User: The target is a phage-related protein.

Target sequence: MVEKFLYPCVITEDDGVFYVNFPDFEACFTDGDTLDEALYNAKEVLTAVLLDMAEHGEAFPKVGKPTPENGGMVVYVDVVKSYVLAKASNQSVKKTLTVPKWLNDMATEKGLNFSQLLQKAIREELQV

Starting binder: MSLEEFLRRLAREVAGGNEELSEKYQIVAKRYLQYRELGLSPKSLKRIAKAFARELYKVDPSVTLKDFEDYVEELIRYQ

A model of the two together, with the target as the first chain:
Amino acid sequence: MVEKFLYPCVITEDDGVFYVNFPDFEACFTDGDTLDEALYNAKEVLTAVLLDMAEHGEAFPKVGKPTPENGGMVVYVDVVKSYVLAKASNQSVKKTLTVPKWLNDMATEKGLNFSQLLQKAIREELQV
Amino acid sequence: MSLEEFLRRLAREVAGGNEELSEKYQIVAKRYLQYRELGLSPKSLKRIAKAFARELYKVDPSVTLKDFEDYVEELIRYQ
């Protein structure tokens, strides 16, 4: 089971826009033109704030239980803990891999950065 | 002068002596710059700038999105 941060946000709709606020964080809010977009943006900003806090050694806020007074919707948003903590450490790990010679020779001729390409592919698979 | 000190001085200037507005400018601008440094997309950053301008508007209704954008642009140029 992958361990996750789990924080509530309060979503309100006004004039066709979905506004998102994370009450446990200072200045952590976003919006979207659809609920799907607002939730995607919510995960993006929560991840960014948690990463920044981890990088600076700040304590993560206690998870609150907001009770919105004006009909707001409470949604819990998750972020993979290992991603945040590992990326915040900025620690590199050596991996030994094999690549077909023809592909290696072509990539080396073009000056491609194997590490950066690998990291991009991994991020895409993890959706981070 | 450090970025944080420049940020504070510029916030006082644009807030025109309103201490609450000055403090709010600093808080939301620091968060905006953190998002930018972490690589959030231009679309996400624009949306966040709109949200931050709304927070400033709650303190001073004369504040616009352009005012916030100009403020953070000066901070970016200072770096």
């Amino acid at each position: 089971m992958v361990e996750k941060f789990l924080y509530p946000c309060v979503i309100t709709e006004d004039d066709g826009v979905f506004y998102v606020n994370f009450p446990d964080f200072e200045a952590c809010f976003t919006d979207g033109d659809t609920l799907d977009e607002a939730l995607y943006n919510a995960k993006e900003v929560l991840t960014a704030v948690l990463l920044d806090m981890a990088e600076h050694g700040e304590a993560f806020p206690k998870v609150g239980k907001p009770t919105p007074e004006n009909g707001g919707m409470v949604v819990y948003v998750d972020v993979v803990k290992s991603y945040v903590l590992a990326k915040a450490s900025n620690q590199s790990v050596k991996k030994t891999l094999t690549v077909p010679k023809w592909l290696n020779d072509m990539a080396t001729e073009k000056g491609l950065n194997f590490s950066q390409l690998l990291q991009k592919a991994i991020r895409e698979e993890l959706q981070v | 002068m450090s970025l944080e000190e420049f940020l504070r001085r510029l916030a006082r200037e644009v807030a025109g002596g309103n201490e609450e507005l000055s403090e709010k400018y600093q808080i939301v601008a620091k968060r905006y710059l953190q998002y930018r440094e972490l690589g959030l997309s231009p679309k996400s950053l624009k949306r966040i700038a709109k949200a931050f301008a709304r927070e400033l508007y709650k303190v001073d209704p004369s504040v616009t999105l352009k005012d916030f954008e100009d403020y953070v642009e000066e901070l970016i140029r200072y770096q």

Reply: All structures and outcomes here are computed predictions, not measurements.

User: Binder Gln34 hydrogen-bonds to target Asp52, while binder Tyr35 and Leu38 together cover target Val45, Ala48, Val49 and Leu51. Is this binder improved by Q34H/Y35W/L38W?

Reply: It appears not; predicted binding worsens. No reliable pose emerges, so crowding by the tryptophans is only a guess.

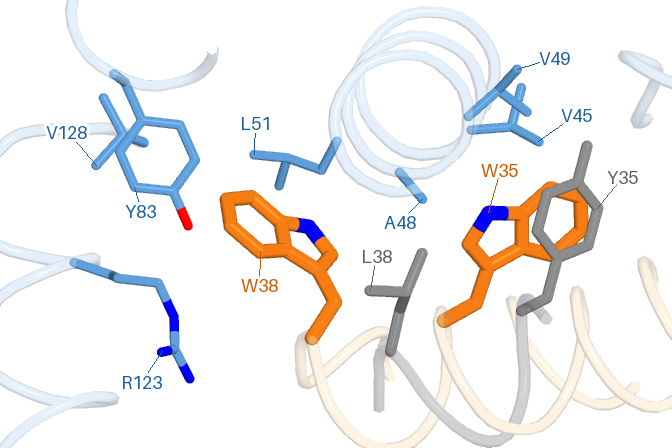
Y35W and L38W near target Val45, Ala48, Val49 and Leu51, with old side chains gray, new ones orange and target residues blue. The close-ups each come from a single predicted structure, whose polar contacts are dashed; the text follows the consensus of the predictions, so the two can differ.

User: Binder Tyr35 covers that helical patch, Lys43 pairs with target Glu37, and Arg47 with target Asp31, Asp33 and Glu37. What would you expect Y35K/K43L/R47K to do to binding?

Reply: Probably weaken it. The modelled placement is uncertain; lost salt bridges or charge against a nonpolar surface could contribute.

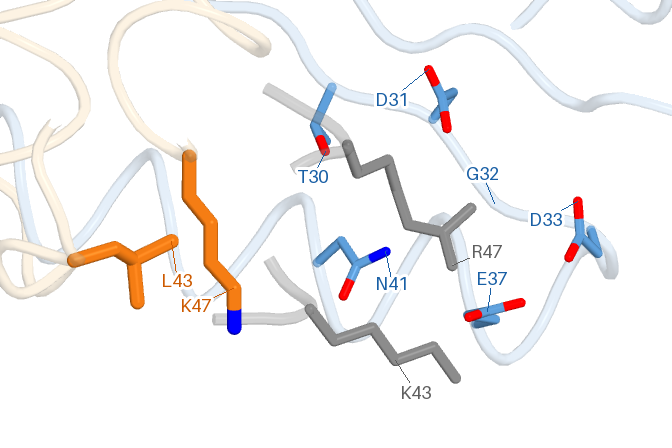
R47K and K43L laid onto the earlier pose, near target Asp31, Asp33 and Glu37.

User: Binder Val28 grazes target Ala27. Is the V28Y mutant a stronger binder?

Reply: Yes, it is predicted stronger and becomes the current lead. Tyr28 rests against target Ala27 and Phe29, probably filling space valine cannot reach.

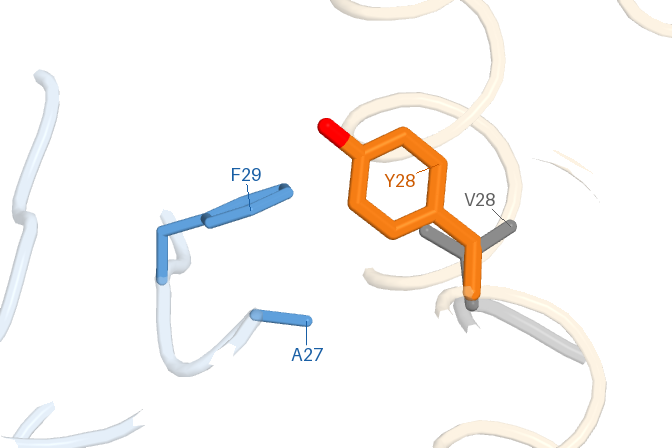
V28Y beside target Ala27 and Phe29.

User: Binder Tyr35 lies on the target helix, and Ser44 hydrogen-bonds to target Glu44. Is Y35W/S44V stronger or weaker than the current lead?

Reply: Weaker, by prediction. Trp35 keeps the helix contacts and adds target Cys28, but Val44 cannot form serine's hydrogen bond, and binder Gln34 loses its own. Those losses may outweigh the added contact.

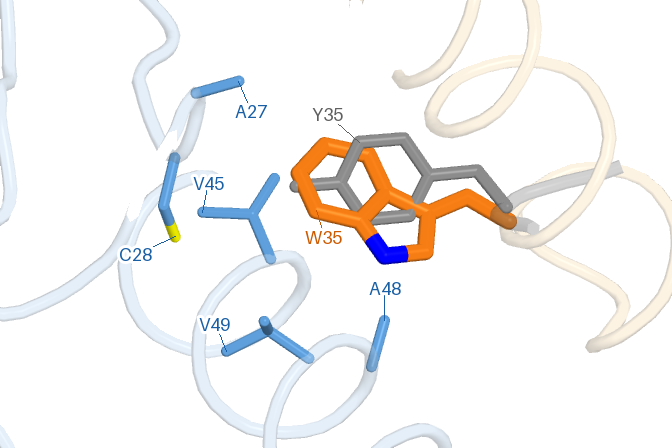
Y35W among target Cys28, Val45, Ala48 and Val49.

User: Binder Leu40, in a loop, touches target Glu44. If I introduce L40N, what happens to binding?

Reply: Predicted binding decreases. Asn40 hydrogen-bonds to target Thr30, but the pose shifts, separating binder Tyr28 from target Phe29 and binder Gln34 from target Asp52, apparently a poor trade.

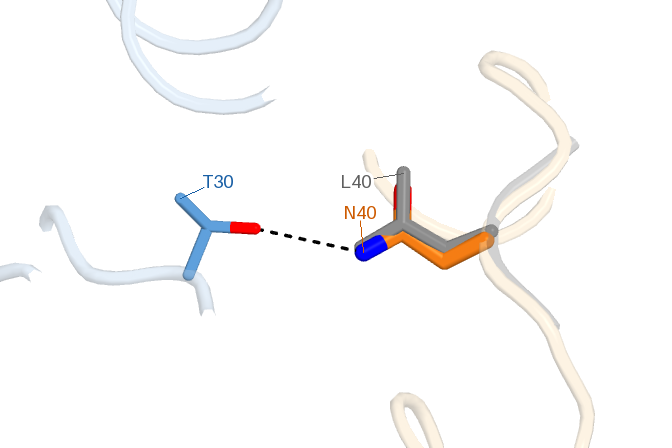
L40N near target Thr30, with the old binder laid onto the new pose.

User: Binder Arg36, in helix 2, has no lasting target contact. Is the binder improved by R36Y?

Reply: It appears so in the predictions, and the replacement is kept. Tyr36 has no lasting contact either. Binder Arg31 gains a hydrogen bond to the target's Ala27 backbone, so the effect may be indirect.

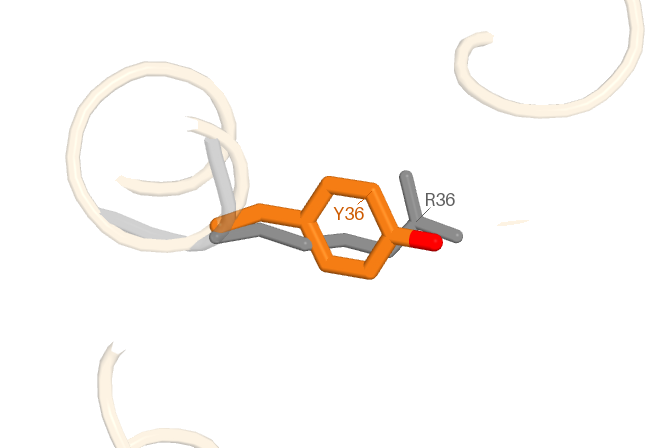
R36Y, with no target residue close enough to draw.

User: Binder Tyr35 touches target Val45, Ala48 and Val49, while Lys50 and Tyr57 in binder helix 3 lack steady partners. What should Y35L/K50R/Y57R do to binding?

Reply: It is predicted to strengthen it greatly, making this the current lead. In a shifted pose, Leu35 meets target Ala48, Arg57 brushes target Tyr19, and Arg50 lies against target Val17 while salt-bridging Asp31 and Asp33. Engaging those acids plausibly helps, though this mutant alone cannot apportion credit.

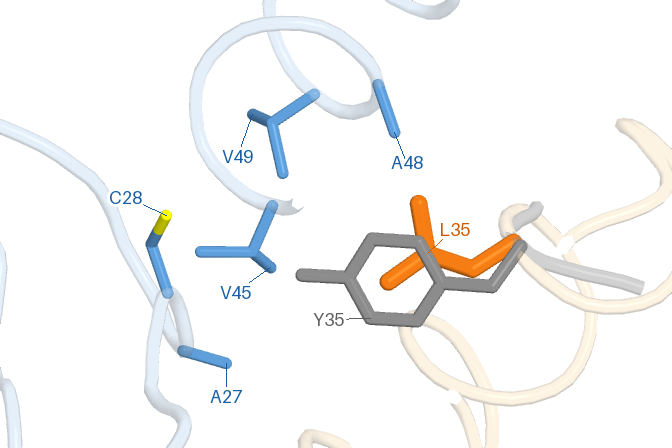
Y35L near target Val45, Ala48 and Val49.

User: Binder Arg31 hydrogen-bonds to the backbone of target Glu26 and Ala27 and touches Val49. Is R31F a stronger binder?

Reply: No, it is predicted far weaker. Phe31 retains only target Ala27, and its ring cannot donate hydrogen bonds, which likely matters.

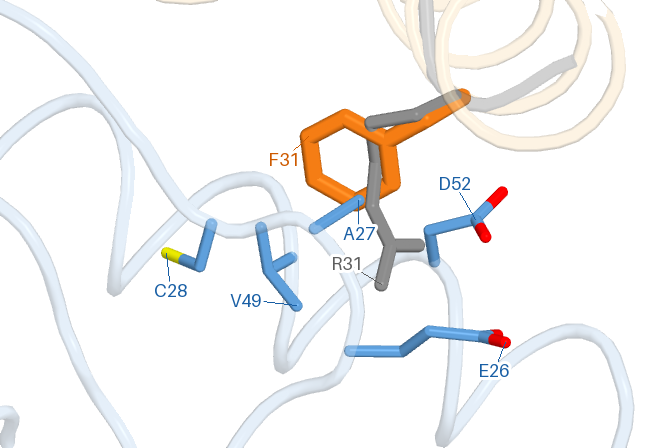
R31F near target Glu26, Ala27 and Val49.

User: Binder Arg47 bridges target Asp31, Asp33 and Glu37, and binder Glu55 touches target Phe29. Which describes R47K/E55M, stronger or weaker?

Reply: Much weaker, as modelled. The pose shifts, with Lys47 pairing with target Glu44 and Met55 touching target Tyr19 and Phe29. Lysine probably cannot span the acidic cluster as arginine does, though neither replacement is isolated.

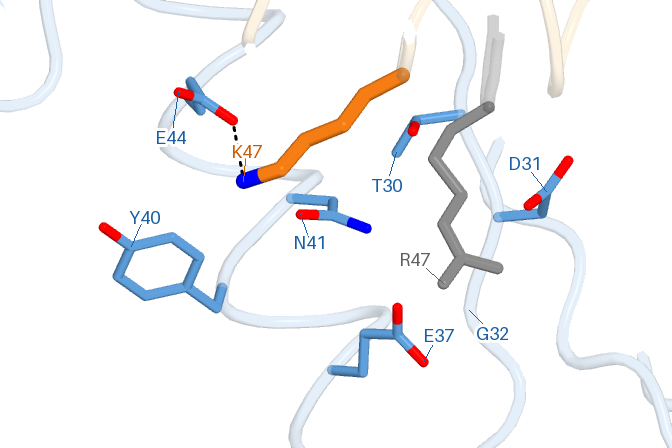
R47K near target Asp31, Glu37 and Glu44.

User: Binder Tyr28 rests on target Ala27 and Phe29, and binder Ile48 on target Thr30 and Val45. What happens with Y28Q/I48A?

Reply: Predicted binding drops sharply. Gln28 keeps both neighbours but has no ring, while Ala48 only skims target Phe29 and Thr30. Lost nonpolar surface at either position could be responsible.

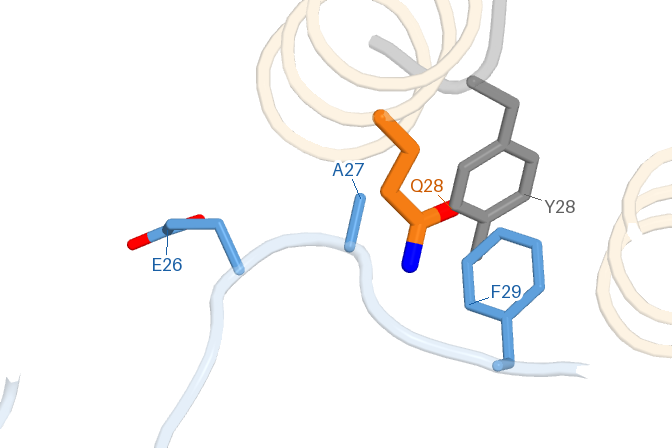
Y28Q near target Glu26, Ala27 and Phe29.

User: Binder Arg54 pairs with target Asp14 and leans on target Tyr19. Does R54E improve the binder?

Reply: It appears not; computed binding is far worse. Glu54 still touches target Tyr19 but puts a negative charge beside Asp14, presumably turning attraction into repulsion.

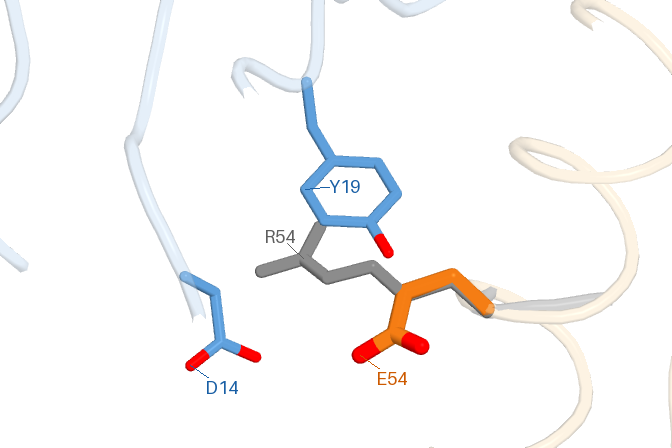
R54E near target Asp14 and Tyr19, with the old binder laid onto the new pose.

User: Binder Arg50 lies against target Val17 and pairs with target Asp31 and Asp33. What would you expect from R50K?

Reply: Binding is expected to weaken greatly. Lys50 hardly reaches target Asp31, and both salt bridges disappear. Positive charge alone seems insufficient; shape and hydrogen-bonding geometry probably count.

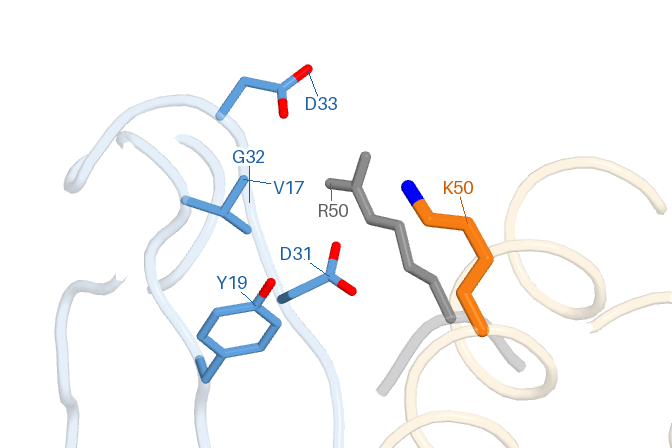
R50K near target Val17, Asp31 and Asp33.

User: R50H/F52M changes that same arginine and binder Phe52, which sits on target Ala27 and Phe29. Is this mutant a stronger binder?

Reply: Yes, it is predicted stronger and becomes the current lead. His50 nestles against target Val17 and Tyr19 and hydrogen-bonds to Asp31, while Met52 only grazes target Ala27 and Phe29. Binder Arg47 and Ala51 also gain hydrogen bonds to target Asp31. A closer fit to these strands may make up for Arg50's salt bridges, but either replacement could contribute.

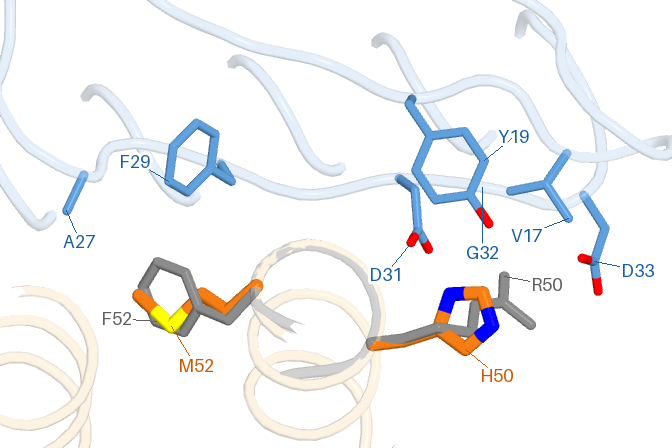
R50H and F52M near target Val17, Tyr19, Ala27, Phe29 and Asp31.

User: Binder Arg31 holds the target's Glu26 backbone and touches Ala27 and Val49. Binder Gln34 meets target Asp52, and binder Lys43 brushes target Glu37. Is R31I/Q34K/K43W stronger or weaker than the current lead?

Reply: Far weaker, by prediction. Ile31 keeps only target Ala27, Lys34 still meets target Asp52, and Trp43 finds no steady partner. The missing backbone hydrogen bond is a plausible cause, though the other replacements may share the blame.

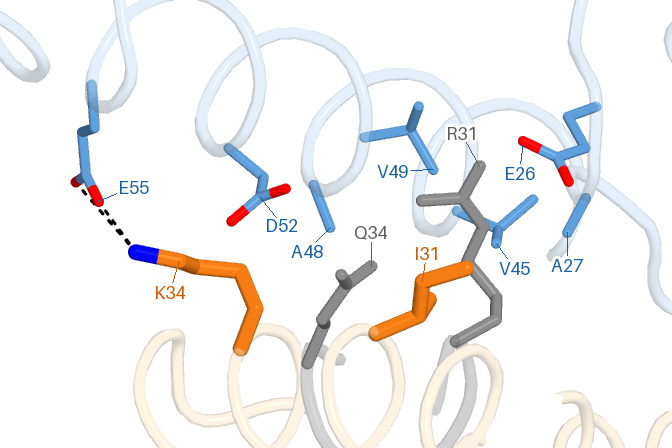
R31I and Q34K near target Glu26, Ala27, Val49 and Asp52.

User: With binder Arg31 on that target loop and binder Arg54 on target Asp14 and Tyr19, what happens if I introduce R31E/R54V?

Reply: Modelled binding falls steeply. The binder sits differently, with Glu31 making no lasting contact and Val54 landing on target Ala27 and Phe29. Removing both arginines from an acidic interface probably unseats it.

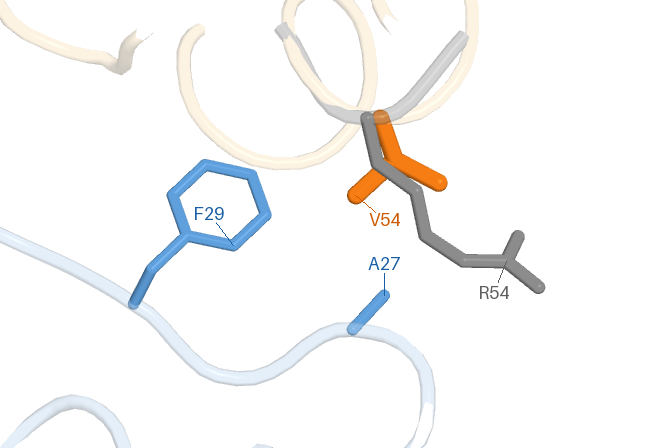
R54V near target Ala27 and Phe29, with the old binder laid onto the new pose.

User: Given binder Arg31's contacts with target Glu26, Ala27 and Val49, is R31L alone an improvement?

Reply: It appears not; predicted binding worsens. Leu31 retains target Ala27 and Val49 but loses the hydrogen bond, suggesting that packing cannot substitute for it. Keeping Val49 may explain why the cost is smaller than with phenylalanine.

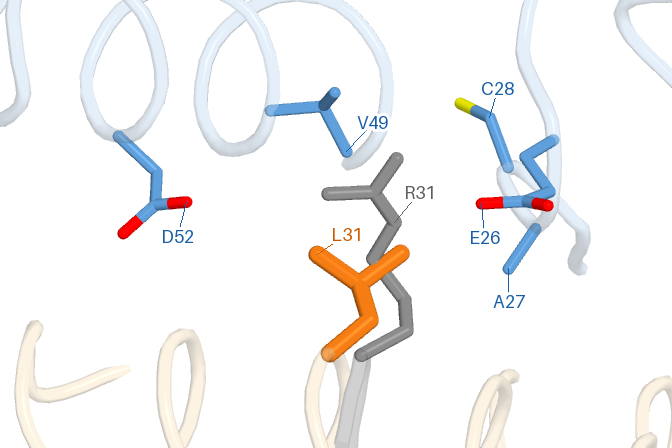
R31L near target Glu26, Ala27 and Val49.

User: Binder Leu35 touches target Ala48 and Val49, Ile48 touches target Val45, and Arg54 pairs with target Asp14. What should L35R/I48P/R54Q do to binding?

Reply: It is expected to weaken it severely. There is no dependable pose to interpret, but proline may disrupt binder helix 3, Arg35 would bring charge to a nonpolar patch, and Gln54 cannot form a salt bridge.

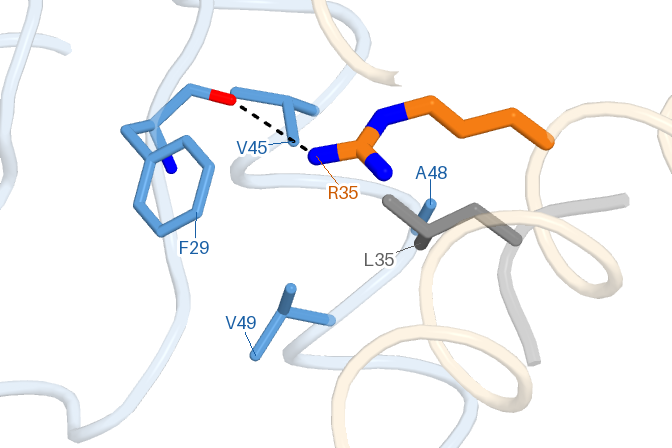
L35R near target Phe29, Val45, Ala48 and Val49.

User: Which design ranks best overall?

Reply: The one carrying V28Y/Y35L/R36Y/K50H/F52M/Y57R, which has a confidently modelled interface and is predicted to bind far better than the start.

Final binder: MSLEEFLRRLAREVAGGNEELSEKYQIYAKRYLQLYELGLSPKSLKRIAHAMARELRKVDPSVTLKDFEDYVEELIRYQ

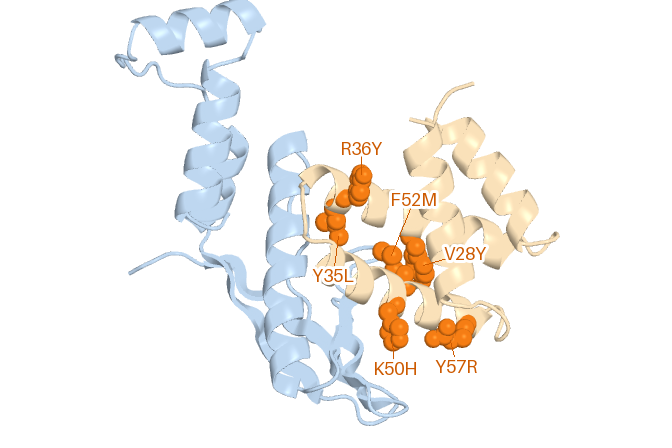
The final complex, with the target pale blue, the binder pale orange and side chains that differ from the start as orange spheres.

User: What does this target want from a binder?

Reply: The predictions favor a nonpolar centre flanked by hydrogen-bond donors, supplied by binder helices 2 and 3. In the centre, binder Tyr28 covers target Ala27 and Phe29, while binder Leu35, Leu38, Ile48 and the loop's Leu40 cover the target helix around Val45, Ala48 and Val49.

Around it, they favor arginine at binder position 31 for the target's Glu26 backbone, at 47 for target Asp31, Asp33 and Glu37, and at 54 for target Asp14. Binder position 50 does best with a side chain that both lies against target Val17 and bonds to Asp31, as arginine does, or histidine in the design with Met52. Binder Ser44 adds a hydrogen bond to target Glu44, and binder Tyr36 is favored without a steady contact.

They disfavor nonpolar residues at binder position 31, lysine at 50, an acid at 54 and asparagine at 40. Lysine at 47, tryptophan or positive charge at 35, and alanine or proline at 48 also look best avoided, though that evidence comes only from combined replacements.